Designing a minibinder for lumazine synthase

The target is 6,7-dimethyl-8-ribityllumazine synthase from Actinomycetes.

Target sequence: MSGSGRPELVVPDARGLRLGVVVSTWHQEICTQLVDRALAVAEASGAAVTLARVTGAVELPVVAQELARTHDAVVALGVVIRGGTPHFDYVCRSVTDGLTRVALDEATPVAQGVLTTEDEEQARDRDGHEGAAEDKGGEAVAAALGAAIALRELRTIR

Starting binder sequence: SNELVDYIFEKAEKKGYKNIGEFIAIILTSQNASLLSDPDEKKIKEAKELYKKILERLKGDEESKESFKKRMEEFFEEVEKRRR

Predicted complex (target, then binder):
Amino acid sequence: MSGSGRPELVVPDARGLRLGVVVSTWHQEICTQLVDRALAVAEASGAAVTLARVTGAVELPVVAQELARTHDAVVALGVVIRGGTPHFDYVCRSVTDGLTRVALDEATPVAQGVLTTEDEEQARDRDGHEGAAEDKGGEAVAAALGAAIALRELRTIR
Amino acid sequence: SNELVDYIFEKAEKKGYKNIGEFIAIILTSQNASLLSDPDEKKIKEAKELYKKILERLKGDEESKESFKKRMEEFFEEVEKRRR
Repeated sequence: MSGSGRPELVVPDARGLRLGVVVSTWHQEICTQLVDRALAVAEASGAAVTLARVTGAVELPVVAQELARTHDAVVALGVVIRGGTPHFDYVCRSVTDGLTRVALDEATPVAQGVLTTEDEEQARDRDGHEGAAEDKGGEAVAAALGAAIALRELRTIR
Repeated sequence: SNELVDYIFEKAEKKGYKNIGEFIAIILTSQNASLLSDPDEKKIKEAKELYKKILERLKGDEESKESFKKRMEEFFEEVEKRRR
């Protein structure tokens, strides 16, 4: 424990849980890295994973909703870069609002591992490759599974 | 914003949880997990505004209010810690 203020990723014990992961395609190298990190954390947790792919980030909510109906938690992964995305603010809000409504409609945790950055270098710095500052894909899975465990316990208590 | 709060409560109450405050907090913190690695001042402000409105709506349900407050404040404290 360093005490320096940068928390380590806590990987929950998610054996018996089903995790849906949906990833968009744009910026393929970064999205592949996000998926690689997400799958690594899911494997370490013991969760069973279903992976779905969509073309653009605006398509994430509809597929996340289908996954949420049959899984205990969902992670949405993607990359939206201002210089490469017409109507950047609108796309970012549409994805965020859509995923929030999915989580509420389906009562299922939906963690958002969608990188919304000014440029590609900022997105790469968050994709969890060796040397990256952050691991957004891994953190999203840990958050989603942790929430699913908490929700399962809430349902049991009633 | 008030429309969103109404929607949150409608969905939470429909599910029949005894502690709707805990349910809401679990959903919202999972939705905002990205703030832990990519804190955005505008998004943080919006999330705190929503927190205050939901907390006000939980007056009269002390168990839910306590649960919601605890989980959300721990989340915001972690977000602030990581902004350094």

All structures and binding effects described here are predicted by computation, and none has been measured.

Trial 1. I27E makes a far poorer predicted binder than the starting design. Ile27, in the binder's second helix, rests against target Leu104, whereas the glutamate variant cannot be placed on the target with confidence. A likely reason is the cost of stripping water from a charged group and setting it against a nonpolar surface. The starting design remains the parent sequence.

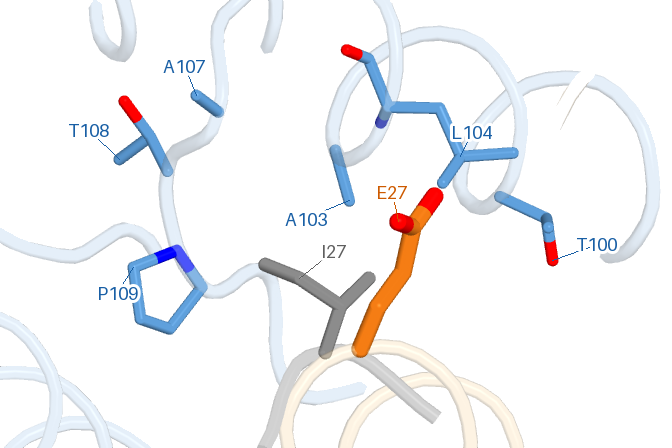
I27E laid onto the earlier design's pose near target Leu104, with the old side chain gray, the new one orange and target residues blue. Here and below, any dashes link polar atoms that lie close in one sampled model; only those that persist from model to model count as bonds in the text.

Trial 2. I26L is predicted to impair binding and is dropped. From helix 2, binder Ile26 meets target Ala147, Ala150 and Leu151, while leucine reaches only the last two. The two side chains have the same size and similar hydrophobicity, which suggests that shape matters on this patch.

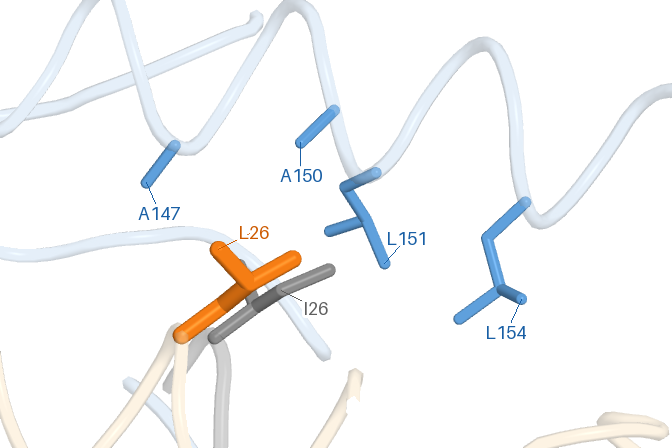
I26L beside target Ala147, Ala150, Leu151 and Leu154.

Trial 3. Q31N gives a better predicted binder. In helix 2, Gln31 hydrogen-bonds to target Thr100 and lies against Thr100, Ala103 and Val110. Asparagine, one methylene shorter, keeps that bond and adds others to target Gln112 and the Val110 backbone. Binder Ile27 also gains contact with target Thr108 and Pro109, so the benefit may reflect how the helix seats as much as the new bonds. Q31N joins the parent sequence.

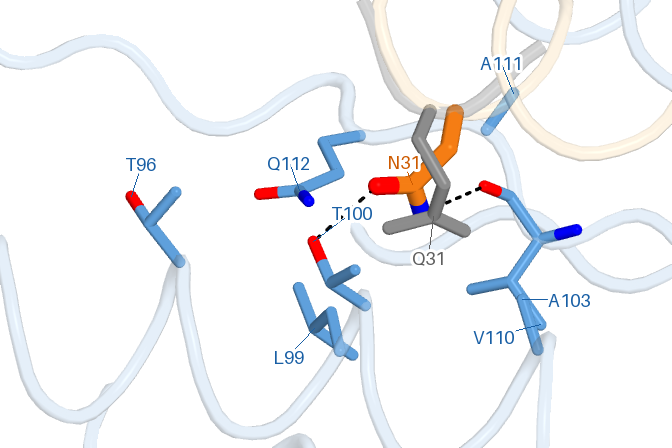
Q31N among target Thr100, Ala103, Val110 and Gln112.

Trial 4. Together, S37E and D38S are predicted to impair binding. In the binder loop after helix 2, Ser37 touches target Glu134, and Asp38 forms salt bridges with target Arg126 and Lys136. Both replacements only graze the target. Placing an acid near Glu134 could hurt, as could removing one near two basic residues, but the effects cannot be separated. Neither edit is kept.

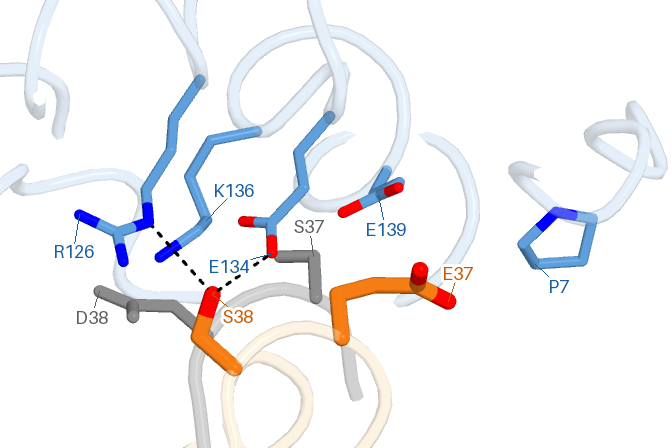
S37E and D38S near target Arg126, Glu134 and Lys136.

Trial 5. Pairing I26V with D38N yields a poorer predicted binder, so the parent sequence stands. Binder Val26 still reaches target Ala147, Ala150 and Leu151, though with one carbon fewer. Asn38 gives up both salt bridges, and binder Ser37 leaves target Glu134. New contacts from binder Lys15 and Tyr17 to target Arg158 evidently do not compensate. Either edit, or both, could be responsible.

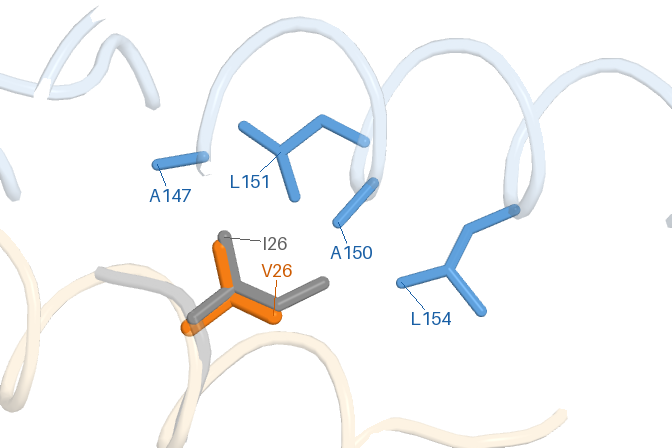
I26V facing target Ala147, Ala150 and Leu151.

Trial 6. D61N leaves predicted binding about the same. Neither aspartate nor asparagine at this binder loop position makes lasting contact with the target, which probably explains why removing the charge matters little. The edit is not carried forward.

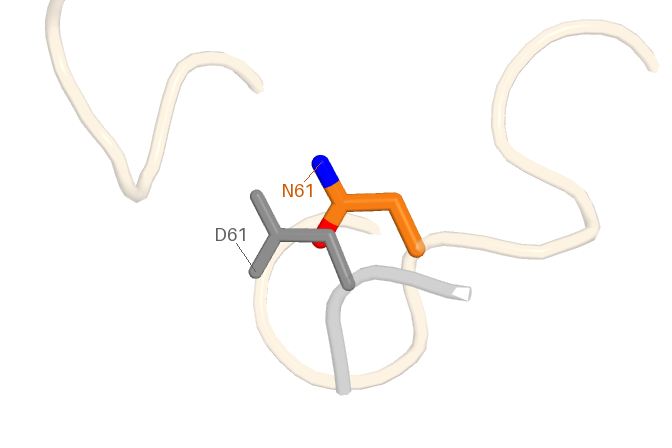
D61N, with no target residue close enough to be drawn.

Trial 7. With Y17L, predicted binding is essentially unchanged. Tyr17, in the loop between the binder's first two helices, lies against target Leu154 and Arg155 and hydrogen-bonds to the arginine. Leucine has no hydroxyl and only brushes both residues. The contacts do not explain why this loss is tolerated. Tyr17 stays.

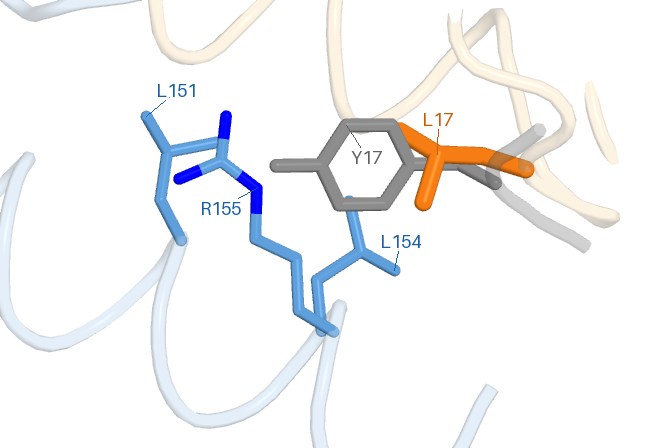
Y17L next to target Leu151, Leu154 and Arg155.

Trial 8. N31E with L58F makes no appreciable difference to predicted binding. Binder Glu31 keeps the hydrogen bond to target Thr100 but loses those to Gln112 and the Val110 backbone, and binder Ile27 comes off target Thr108 and Pro109. Gains elsewhere may offset this: binder Tyr7 and Lys15 add contacts with target Asp105, and binder Ser37 bonds to target Glu139. Position 58, in helix 3, has no steady target contact before or after. Neither edit is adopted.

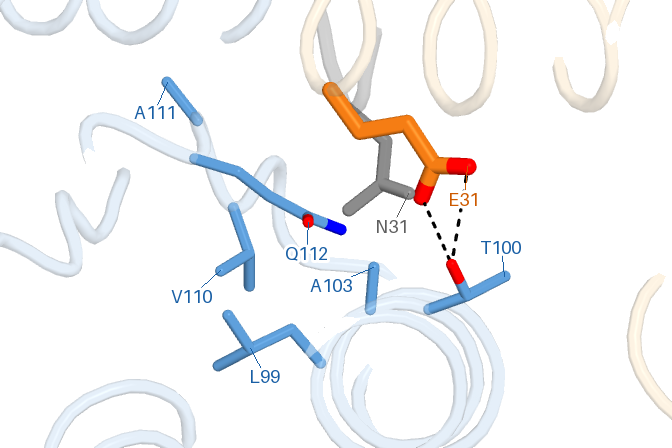
N31E with target Thr100, Val110 and Gln112.

Trial 9. N31V is about neutral for predicted binding and is not kept. Valine touches target Thr100 but cannot make asparagine's side-chain hydrogen bonds. Meanwhile, binder Ile27 trades target Pro109 for Leu104, binder Tyr17 reaches target Leu151, and the backbone of binder Lys15 bonds to target Arg158. The hydrogen bonds at position 31 thus seem replaceable when other contacts adjust.

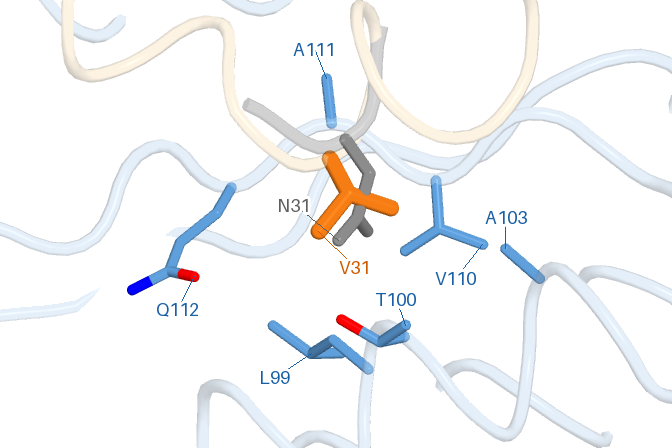
N31V near target Thr100, Ala103 and Gln112.

Trial 10. N31M produces a poorer predicted binder. Methionine sits against target Thr100 and Ala103 without any of asparagine's hydrogen bonds, and binder Ile27 loses target Thr108. Unlike the valine and glutamate variants, this one gains nothing elsewhere, which may be why the losses tell. The parent sequence retains Asn31.

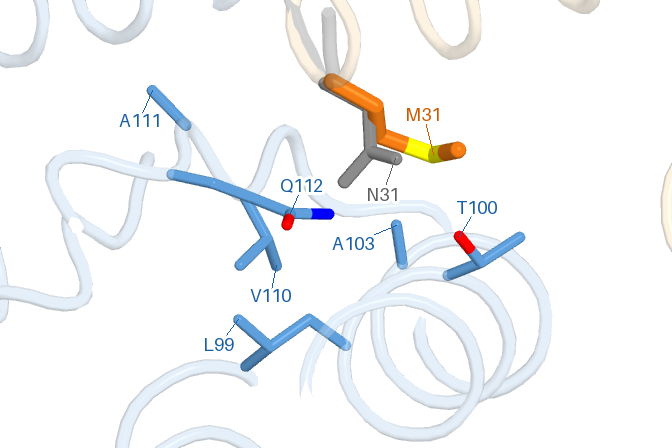
N31M beside target Thr100, Ala103 and Val110.

Trial 11. Predicted binding holds roughly level with E46Y. Glu46, in binder helix 3, forms a salt bridge with target Arg93, while tyrosine finds no steady partner. That ion pair appears to contribute little, as is common when water competes for both charges. The edit is set aside.

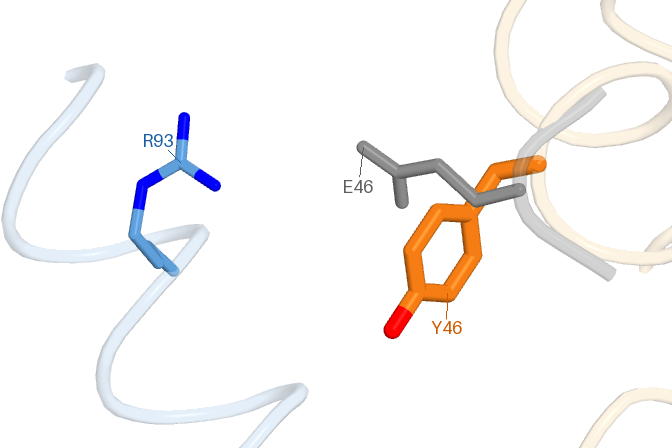
E46Y and target Arg93.

Trial 12. L36N is predicted to improve binding. Leu36, in the binder loop after helix 2, only skims target Glu139, and asparagine has no persistent target contact in this model. Binder Asp38 even loses its salt bridges to target Arg126 and Lys136, so the contacts do not account for the gain. A polar residue may simply suit this loop better. The result also cautions against blaming trials 4 and 5 on those bridges alone. The parent sequence now carries Q31N and L36N.

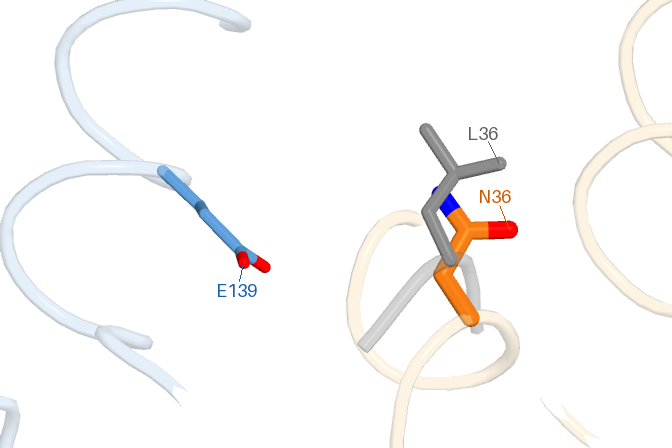
L36N near target Glu139.

Trial 13. A33R has no clear effect on predicted binding. Binder Ala33 is marginally in touch with target Lys136 and Ala143, and arginine makes fuller contact with Ala143. Binder Ser37 also reaches Lys136, and binder Asp38 regains its bridge to target Arg126. Extra contacts do not necessarily make a better design, and Ala33 is retained.

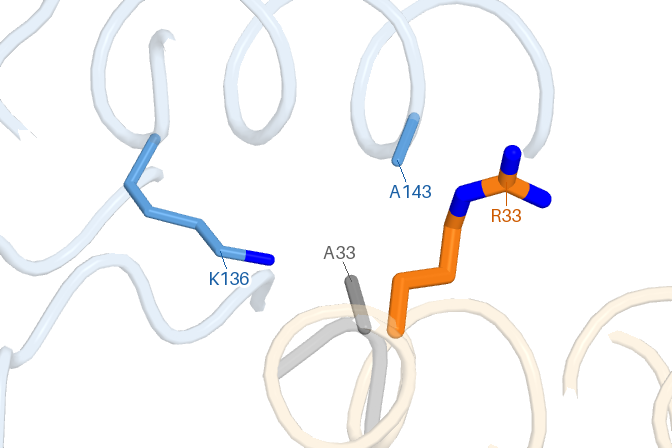
A33R with target Lys136 and Ala143.

Trial 14. The combination of I20P and N31K is predicted to impair binding. Binder Lys31 still touches target Thr100 and Gln112 but makes none of asparagine's hydrogen bonds, and binder Ile27 loses target Thr108. Position 20 has no steady target contact, though proline, lacking a backbone amide hydrogen, could disturb helix 2. The cost cannot be assigned to either edit, and both are discarded.

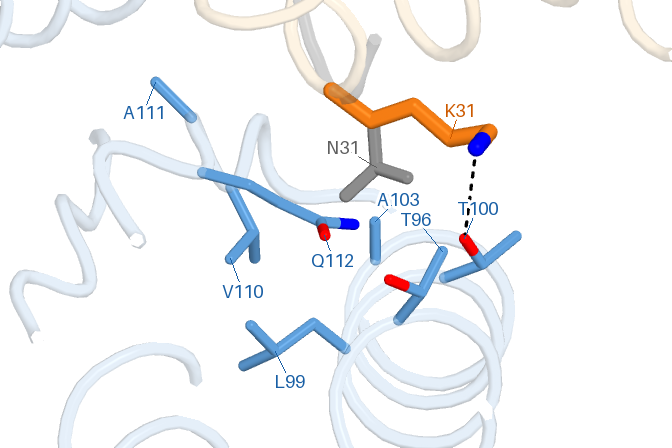
N31K among target Thr100, Val110 and Gln112.

Trial 15. I27F results in a far poorer predicted binder and is rejected. In the parent sequence, Ile27 nestles against target Ala103, Thr108 and Pro109. Phenylalanine meets Ala103 and Leu104 instead, and binder Asn31 loses its packing against target Gln112. The ring is probably too bulky to let the helix seat as before. Taken with I27E, this suggests that the site needs both nonpolar chemistry and a compact shape.

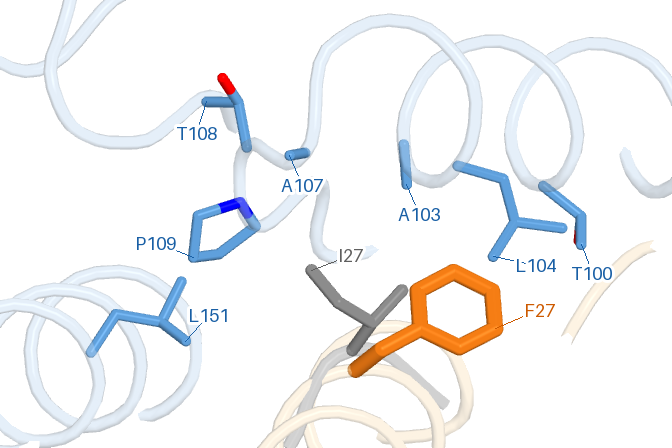
I27F against target Ala103, Leu104, Thr108 and Pro109.

Trial 16. K11F plus Y17K is predicted to impair binding severely. Lys11, in binder helix 1, lies along target Leu104 and pairs with target Asp105, while binder Tyr17 engages target Leu154 and Arg155. The variant has no reliable modelled placement, so its contacts are unknown. Phenylalanine cannot form the salt bridge, and a lysine at position 17 might be repelled by Arg155, but neither explanation is tested alone. Both edits are dropped.

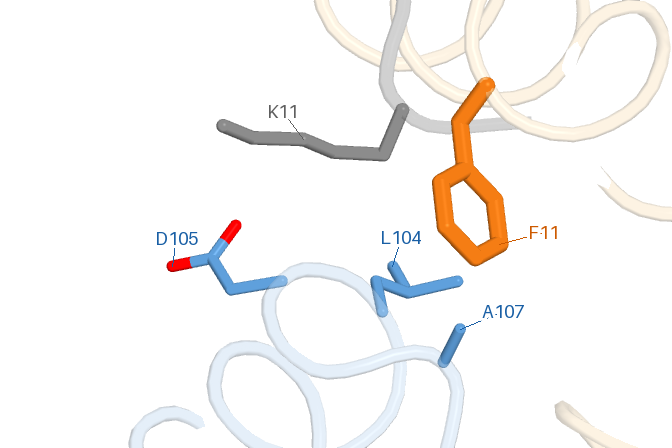
K11F near target Leu104, Asp105 and Ala107.

Trial 17. K15Q with S30A gives a far better predicted binder. In helix 1, Gln15 keeps lysine's contact with target Ala107 and adds a hydrogen bond from its own backbone to target Arg158. In helix 2, Ala30, like serine, only lightly touches a mostly nonpolar target patch that includes Pro109, Val110, Ala143 and Ala147. Binder Asn36 and Ser37 gain hydrogen bonds to target Lys136. Alanine may stabilize the helix and avoid burying a hydroxyl, but neither edit can be credited alone. Both are kept.

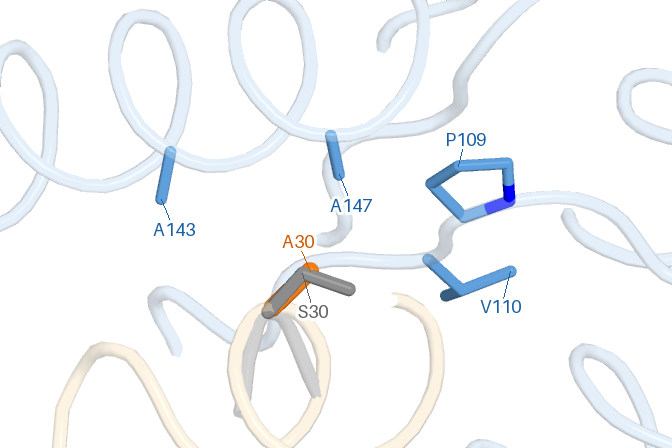
S30A facing target Pro109, Val110, Ala143 and Ala147.

The best design overall carries K15Q, S30A, Q31N and L36N. It is a far better predicted binder than the starting design, and its interface is modelled with confidence.

Final binder sequence: SNELVDYIFEKAEKQGYKNIGEFIAIILTANNASLNSDPDEKKIKEAKELYKKILERLKGDEESKESFKKRMEEFFEEVEKRRR

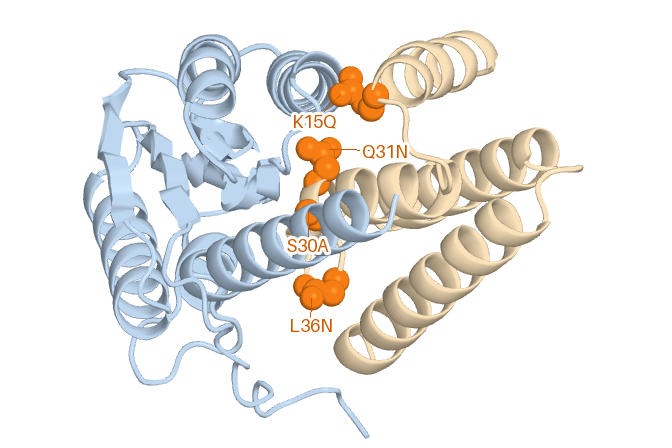
The whole final complex, with the target pale blue, the binder pale orange and the side chains that differ from the start as orange spheres.

For this target, the predictions favor a closely fitted nonpolar face on binder helix 2. Ile27 suits target Ala103, Thr108 and Pro109, and Ile26 suits target Ala147, Ala150 and Leu151. Binder Phe23 extends that face, although it is untested. At binder position 31, asparagine is favored over glutamine and methionine, and it bonds to target Thr100, Gln112 and nearby backbone. Valine does about as well, as does glutamate alongside L58F.

Around this core, binder Tyr7, Ile8 and Lys11 cover target Leu104, with Tyr7 and Lys11 also bonding to target Asp105. The predictions favor binder Gln15 and Ala30 as a pair, and polar Asn36 over leucine in the loop near target Lys136. They are largely indifferent to leucine at binder position 17, arginine at 33, tyrosine at 46 and asparagine at 61.

The clearest things to avoid in the binder are an acid or an aromatic ring at position 27 and the combination of K11F with Y17K. Leucine at 26 and methionine at 31 carry smaller predicted penalties, as do S37E with D38S, I26V with D38N, and I20P with N31K, where each edit's share remains unresolved.